# Binder edits against a CENP-V/GFA domain-containing protein

The target was a CENP-V/GFA domain-containing protein from Pseudomonadota.

Target sequence: MATTFSGGCLCGRVRYTCTAEPMMAGHCHCEDCRRSSGTGHSSHLAVSADHVSMTGTTKAYVRPSASGNPVTRAFCPECGAPVFSTNPTLPGLLFLRASSLDDLEVFKPQMHVWTMRAPTWDAPSGVLPAYDKMPPGM

Starting minibinder sequence: GIYIFLPKNPGMRLFALKYNDKVFVARAKKAKLVEEKSKDNKKYELIVEKKGEEYTVFITIKDGRAKVKISNDTYSETLEGPLKTEFDWHI

Here is the predicted structure of the unmutated complex.
Amino acid sequence: MATTFSGGCLCGRVRYTCTAEPMMAGHCHCEDCRRSSGTGHSSHLAVSADHVSMTGTTKAYVRPSASGNPVTRAFCPECGAPVFSTNPTLPGLLFLRASSLDDLEVFKPQMHVWTMRAPTWDAPSGVLPAYDKMPPGM
Amino acid sequence: GIYIFLPKNPGMRLFALKYNDKVFVARAKKAKLVEEKSKDNKKYELIVEKKGEEYTVFITIKDGRAKVKISNDTYSETLEGPLKTEFDWHI
Repeated sequence: MATTFSGGCLCGRVRYTCTAEPMMAGHCHCEDCRRSSGTGHSSHLAVSADHVSMTGTTKAYVRPSASGNPVTRAFCPECGAPVFSTNPTLPGLLFLRASSLDDLEVFKPQMHVWTMRAPTWDAPSGVLPAYDKMPPGM
Repeated sequence: GIYIFLPKNPGMRLFALKYNDKVFVARAKKAKLVEEKSKDNKKYELIVEKKGEEYTVFITIKDGRAKVKISNDTYSETLEGPLKTEFDWHI
């Protein structure tokens, strides 16, 4: 069964479609996500870039994460709306911003990460697993 | 060493494996704990998809070491080494 969803920026100049279900979804409260979202966190869906078709032009801002890896954050240069990010340590993935989705129910968050940075006015909600930083591996 | 990220939360499909400065990222279609002798001795079996290709992944964790076999009909690779629990990545 094929999965298809879409999204884009505020003004409509940047649009995308994705033909696969998200691989991971969650809320990140780190400082870079806070400052790049305009609130106390950002919300992301990980998808394979191979399943994403995009029209329009984004502008990218590259900033080393706390670990030194250059995270790229792409946004619409006309309206400023964030659309996705990438990390070279996770090649082939796009992290779509849930705020860019047309159908908001596509975003089914599974966790909060970097909660050690969360402000009191935007605390991680309720029942989801919450990690001070990223969840550990095996 | 070997870092392994398994989809632990409901609905999560991300599988990632880092080894020898390489990273294998794939969609987990199935993931199963197939044996647990102790907290330090476990076996997992996964079916993952990457760029349209399906792979079987066998993971053996034994006393701080990992052995990982990734294979399909035309490809087979076995990796072994110390298990690492931290992998620094951001979104």

All structures and binding outcomes described here were predicted by computation, and none was measured in an assay.

## The binder's strands and the loop after its first strand

The first edit, Lys67Tyr, was predicted to be affinity-neutral relative to the starting design, which remained the incumbent. On the binder's sixth strand, neither lysine nor tyrosine made a stable contact with the target, so exchanging a charge for an aromatic ring presumably had little to act on.

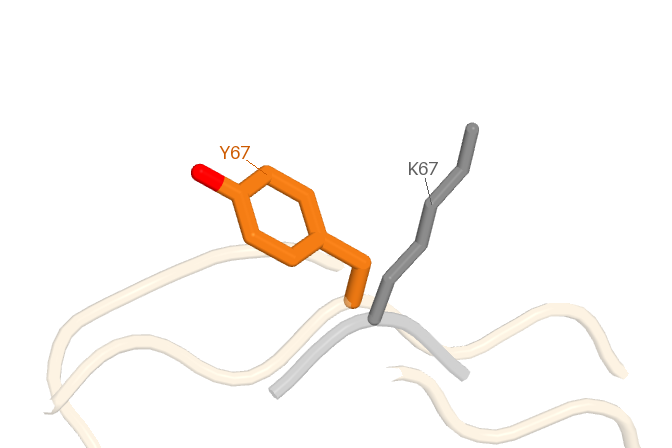
Binder edit Lys67Tyr, with the old side chain in gray and the new one in orange; target residues, blue in these close-ups, are too distant to be drawn here. The close-ups each come from a single predicted structure, whose polar contacts are dashed; some don't hold up in repeat predictions, and the text doesn't count them.

The Lys8His variant's computed affinity was about the same as the incumbent's, and the edit was not kept. In the loop after the first strand, lysine had only grazed target Pro136 and Gly137, and histidine just as lightly brushed target Tyr131 and Pro135. One marginal contact had apparently been traded for another.

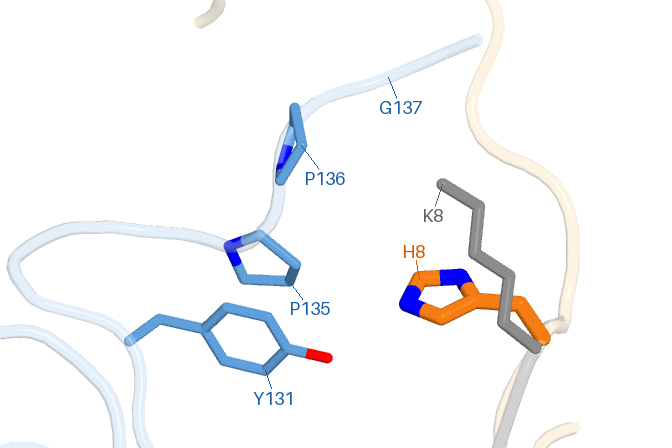
Binder edit Lys8His, with target Tyr131, Pro135, Pro136 and Gly137.

In the Arg13Asn variant, the modelled interaction was essentially preserved. At the far end of the same loop, asparagine gave up arginine's packing against target Met23 but kept the main-chain hydrogen bond to it, which needs no particular side chain. Binder Phe5 also gained contact with target Pro135. The incumbent retained Arg13.

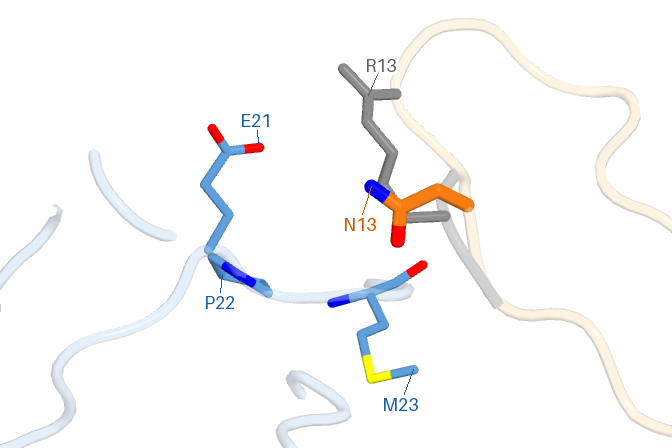
Binder edit Arg13Asn, with target Glu21, Pro22 and Met23.

Predicted affinity following Gly11Ala turned out lower, so glycine stayed. Alanine kept this loop position's backbone hydrogen bond to target Gln110, but neighboring binder Pro10 lost its own, and binder Trp89 came away from target Met24. New contacts with target Pro135 and Ser67 did not compensate. Glycine allows backbone angles that alanine disfavors, and the loop may have needed that freedom.

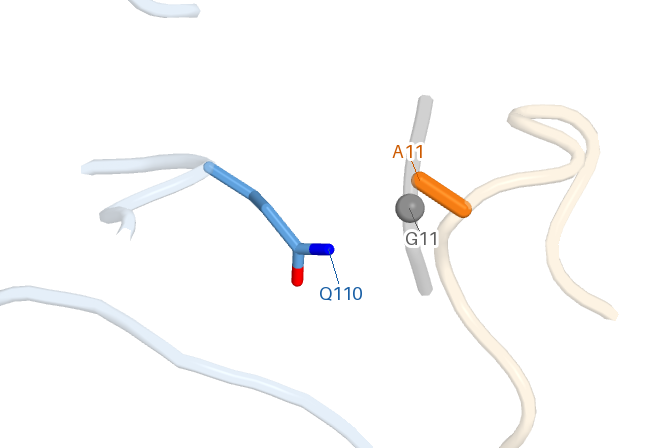
Binder edit Gly11Ala, with target Gln110.

Ile4Arg was computed to be affinity-reducing and was discarded. On the first strand, isoleucine had both rested against target Met138 and formed a main-chain hydrogen bond with it, whereas arginine kept only the packing. Binder Ile61 also lost contact with that methionine, and backbone hydrogen bonds from binder Thr85 to target Gly137 and binder Pro10 to target Gln110 disappeared. A long, charged side chain probably disturbed the largely nonpolar seat for the target's C-terminus.

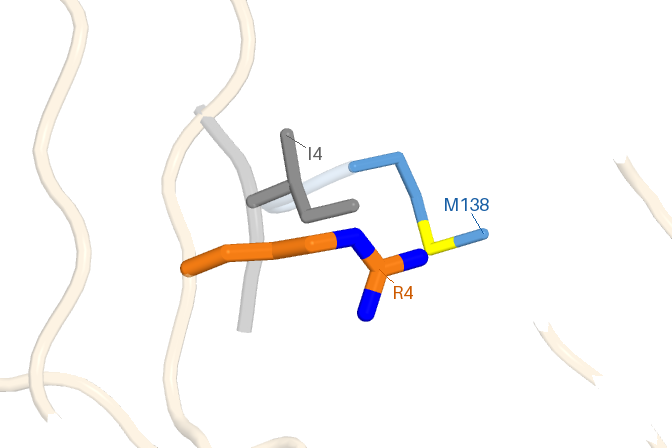
Binder edit Ile4Arg, with target Met138.

For Met12Ile, the expected affinity roughly matched the incumbent's. Methionine had reached from the loop to target Met24 and Met111, and isoleucine retained those partners while adding target Gln110. This patch seemed to accept either hydrophobic shape. With no clear gain, the binder kept Met12.

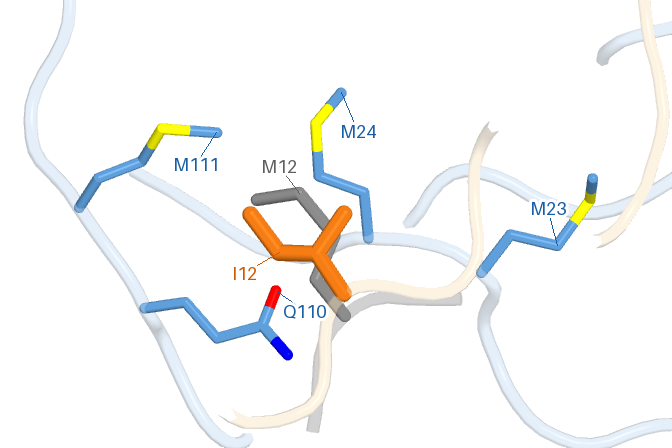
Binder edit Met12Ile, with target Met23, Met24, Gln110 and Met111.

In the Ile4Thr variant, the predicted interaction held about steady, and isoleucine stayed. Like arginine, threonine lay against target Met138 without the main-chain hydrogen bond, so losing that bond was unlikely to explain arginine's penalty by itself. This time the surrounding contacts survived, and target Gly137 gained packing from binder Phe5 and a backbone hydrogen bond with binder Leu6. A compact, branched shape may have been what mattered.

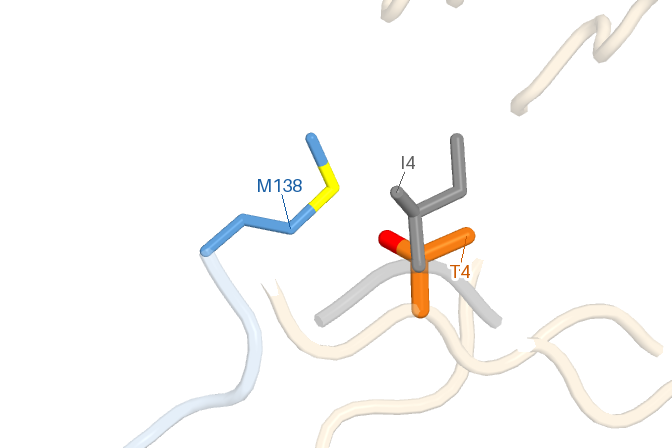
Binder edit Ile4Thr, with target Met138.

Modelled affinity after Asn9Leu came out higher. Asparagine had only skimmed target Gln110, Met111 and Pro129, while leucine settled against them from the same loop position. Methionine, a proline ring and the methylene groups of glutamine offer a largely nonpolar surface, which probably suited leucine better than a polar amide that is costly to pull out of water. This variant became the incumbent.

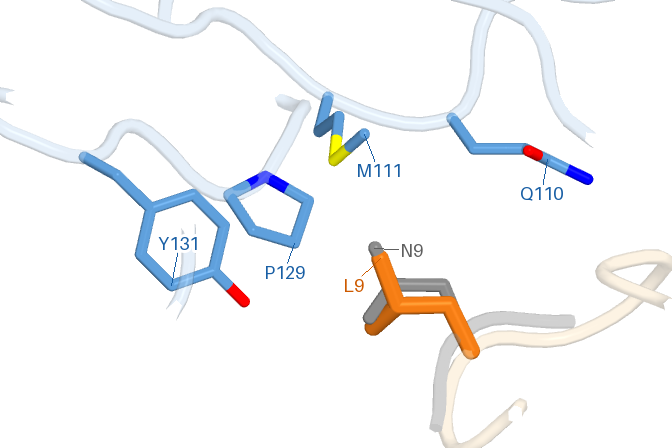
Binder edit Asn9Leu, with target Gln110, Met111, Pro129 and Tyr131.

Met12Glu, made on the Leu9 background, was predicted to reduce affinity and was dropped. Methionine's packing with target Met24 and Met111 dwindled to glancing contacts, and binder Leu14 also lost target Met24. A new hydrogen bond from binder Lys8 to the backbone of target Pro136 did not offset this. Since isoleucine had been tolerated, the likely problem was placing a carboxylate against a hydrophobic patch.

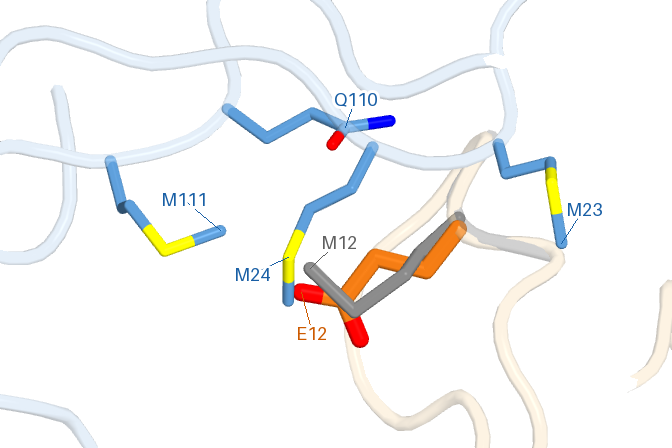
Binder edit Met12Glu, with target Met23, Met24, Gln110 and Met111.

## The sheet face beside target Glu21 and Met23

The Arg27Phe variant's computed affinity was higher than the incumbent's. On the third strand, arginine had hydrogen-bonded to the backbone of target Glu21 and leaned on target Met23. Phenylalanine gave up the hydrogen bond and lay against both residues, while binder Arg13 formed a salt bridge with target Glu21. The benefit could have come from the ring's packing, the new ion pair, or both. Phe27 was carried forward with Leu9.

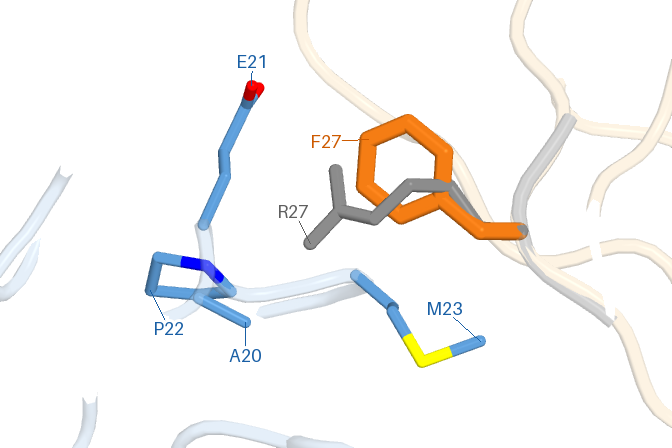
Binder edit Arg27Phe, with target Ala20, Glu21, Pro22 and Met23.

## The binder's C-terminal tail and the sheet

In the Phe87Arg variant, the modelled interaction was strengthened. Phenylalanine in the binder's tail had rested on target Thr89. Arginine engaged a different stretch of the target, forming a salt bridge with Asp132, lying along Lys133, Met134 and Pro136, and hydrogen-bonding to the Met134 backbone through both its main chain and its side chain.

Elsewhere, binder Phe5 and Leu14 picked up target Gly137 and Leu93, respectively, and binder Lys18 hydrogen-bonded to target Thr89. These gains apparently outweighed the lost backbone bonds from binder Ile4 to target Met138 and binder Thr85 to target Gly137. Arg87 joined Leu9 and Phe27 in the incumbent.

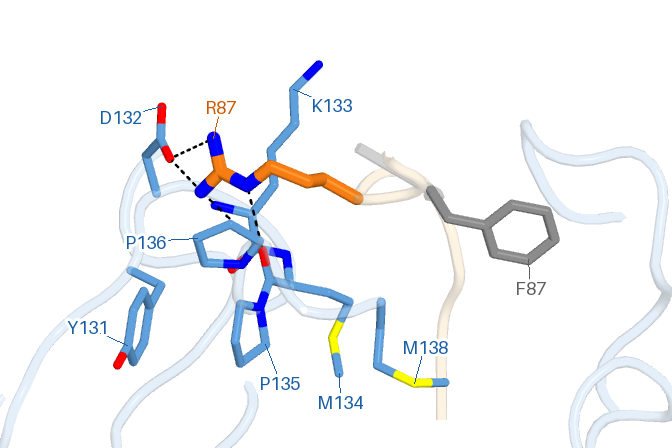
Binder edit Phe87Arg, with target Tyr131 through Pro136 and Met138.

Predicted affinity following His90Lys was lower, and histidine stayed. Lysine preserved this tail position's backbone hydrogen bond to target Asn87 and its contact with target Trp114, but lost histidine's contact with target Cys30. Binder Trp89 also slipped off target Thr89. A flat, compact ring probably filled this site better than a flexible, charged chain.

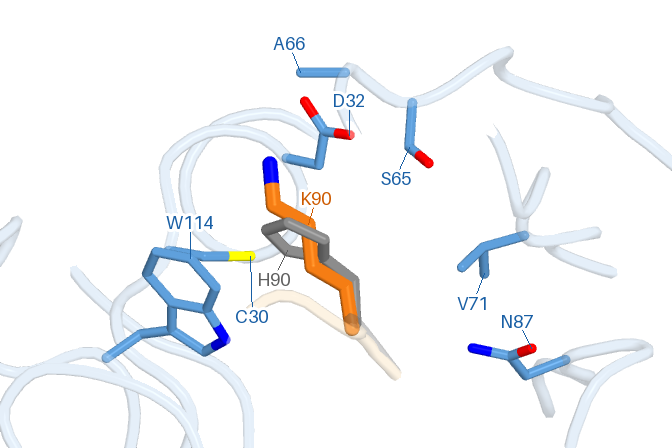
Binder edit His90Lys, with target residues including Cys30, Asn87 and Trp114.

Tyr19Phe registered as affinity-neutral in the prediction and was not adopted. Neither ring made a lasting contact with the target from this position on the second strand. The hydrogen bond between neighboring binder Lys18 and target Thr89 disappeared without evident cost, suggesting that it contributed little.

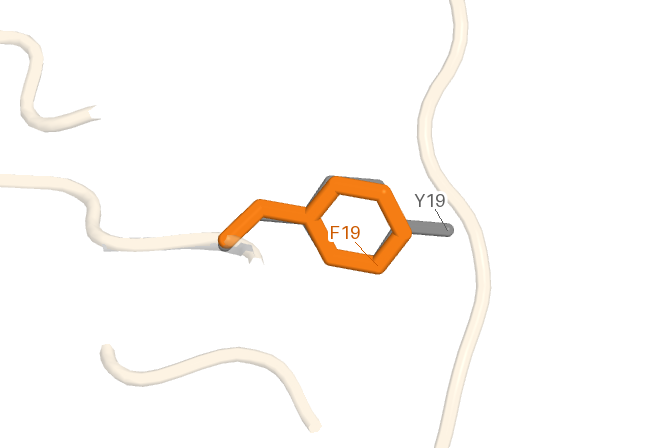
Binder edit Tyr19Phe, with no target residue near enough to be drawn.

For Phe5Leu, the expected affinity fell below the incumbent's, so phenylalanine was retained. Its ring had spanned target Met24, Pro135 and Gly137 from the first strand, whereas leucine scarcely reached the glycine. Contacts of binder Met12 with target Met111, and of binder Lys18 and Trp89 with target Thr89, also went, although binder Ile4 recovered its backbone bond to target Met138. Hydrophobicity alone seemed insufficient without the ring's breadth.

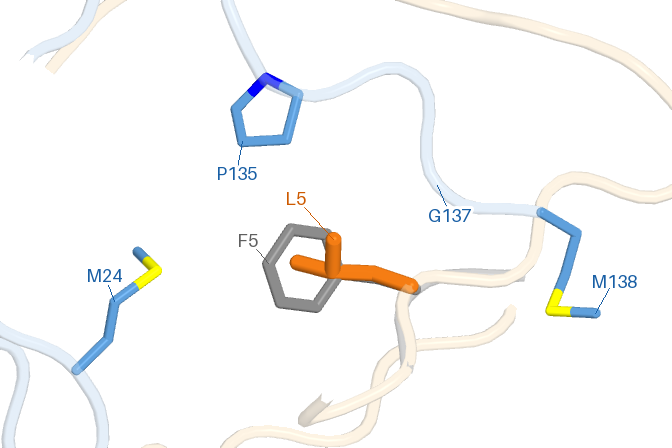
Binder edit Phe5Leu, with target Met24, Pro135, Gly137 and Met138.

In the Ile91Asn variant, the computed interaction was greatly weakened. The binder's terminal isoleucine had nestled among target Cys28, His44 and Phe95, with its backbone hydrogen-bonded to target Ser85. Asparagine lost all of this and made only faint contact with target Val71 and Asn87. Binder Phe5 and Lys18 lost contacts too, as though removing a hydrophobic anchor had loosened the wider interface. The edit was rejected.

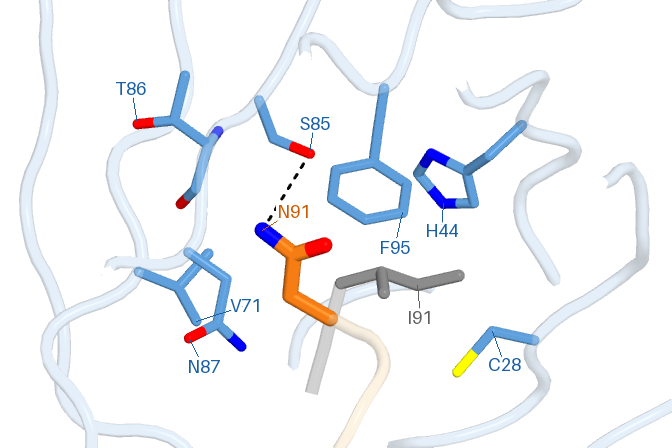
Binder edit Ile91Asn, with target residues including Cys28, His44, Val71, Ser85, Asn87 and Phe95.

Modelled affinity after Arg87Glu turned out far lower, and arginine stayed. Its salt bridge, hydrogen bonds and packing gave way to a passing contact with target Met134. The backbone bonds of binder Ile4 and Thr85 to the target's C-terminus returned, but binder Phe5, Leu9 and Thr85 each lost some packing. Repulsion from target Asp132 may have contributed, though this edit changed reach and hydrogen bonding as well as charge.

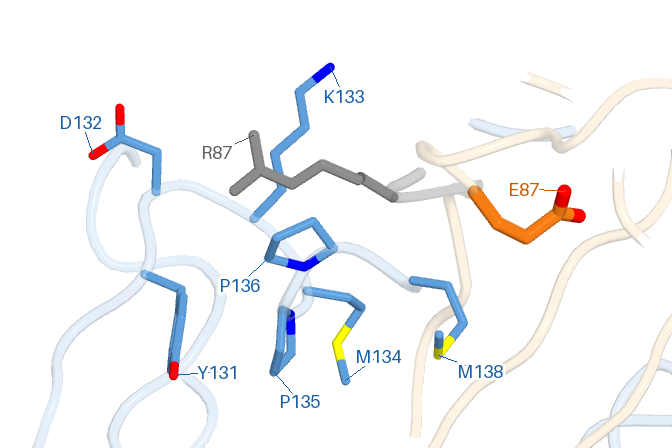
Binder edit Arg87Glu, with target Tyr131 through Pro136 and Met138.

Ile91Leu was predicted to be affinity-reducing and was set aside. Leucine still met target His44 and Phe95 but missed target Cys28, and its backbone hydrogen bond went to target Arg73 in place of Ser85. Binder Leu14 and Lys18 lost their respective contacts with target Leu93 and Thr89. The penalty was milder than with asparagine, consistent with a pocket that preferred a hydrophobic residue and also sensed where it branched.

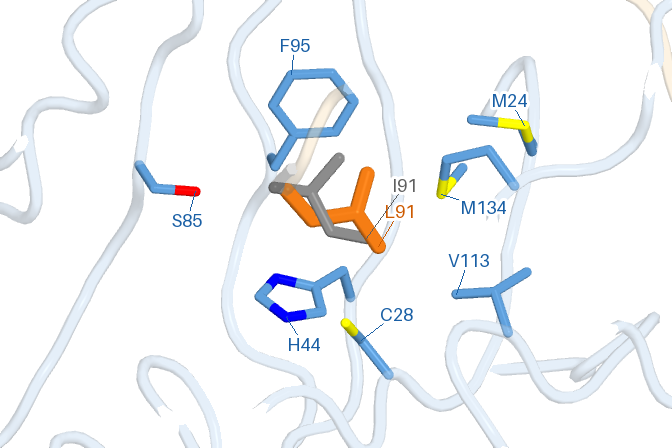
Binder edit Ile91Leu, with target residues including Cys28, His44, Ser85 and Phe95.

The Arg87Lys variant's computed affinity was far below the incumbent's, and the edit was not kept. Despite its positive charge, lysine held no persistent contact with the target. Binder Phe5 also lost target Pro135 and Gly137, and binder Leu9 lost target Pro129. Taken with phenylalanine and glutamate, this suggested a preference for arginine's flat guanidinium group, which can pair with a carboxylate while donating a hydrogen bond to nearby backbone.

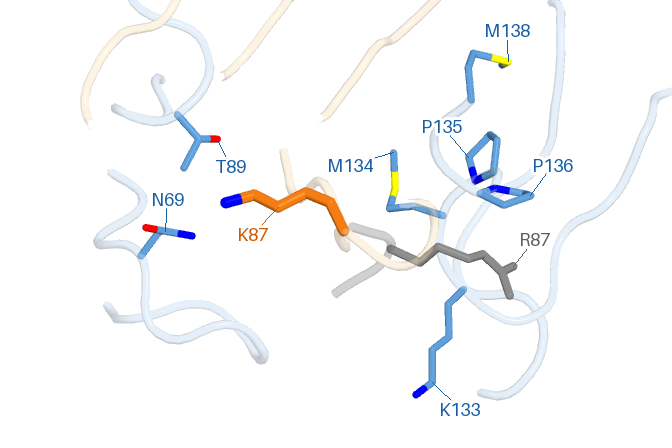
Binder edit Arg87Lys, with target residues including Lys133, Met134, Pro135 and Pro136.

## The whole interface

The best design was Asn9Leu + Arg27Phe + Phe87Arg. It was predicted to bind far better than the starting design, and its interface was modelled with confidence.

Final minibinder sequence: GIYIFLPKLPGMRLFALKYNDKVFVAFAKKAKLVEEKSKDNKKYELIVEKKGEEYTVFITIKDGRAKVKISNDTYSETLEGPLKTERDWHI

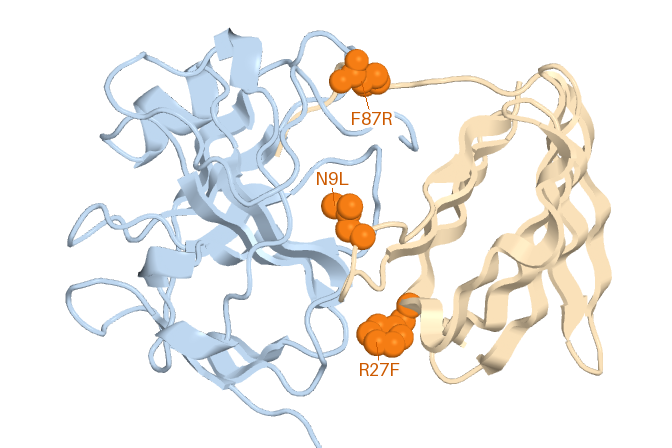
The final complex, with the target in pale blue, the binder in pale orange and the side chains from Asn9Leu + Arg27Phe + Phe87Arg as orange spheres.

In the binder's tail, the predictions favored specific side chains: isoleucine at 91 against target Cys28, His44 and Phe95, histidine at 90 against target Cys30 and Trp114, and arginine at 87 to engage target Asp132 and the Met134 backbone. Binder Asp88 paired with target Lys133, and binder Trp89 lay against target Leu90 and Met134, but neither was tested by an edit.

Across the target's methionine-rich surface, the predictions favored nonpolar cover from the binder: an aromatic ring at 5 for target Met24 and Pro135, leucine at 9 for target Met111 and Pro129, methionine or isoleucine at 12 for target Met24 and Met111, and phenylalanine at 27 for target Met23. Glycine was preferred at binder position 11 and a compact, branched residue at 4, while 8, 13, 19 and 67 tolerated the replacements tried.

The predictions argued against introducing arginine at binder position 4 or glutamate at 12, and most strongly against asparagine at 91 and glutamate or lysine at 87. They also warned against assuming that a conservative swap was safe, since leucine for binder Phe5 or Ile91, and lysine for binder Arg87, all kept the broad chemistry yet lowered the predicted affinity.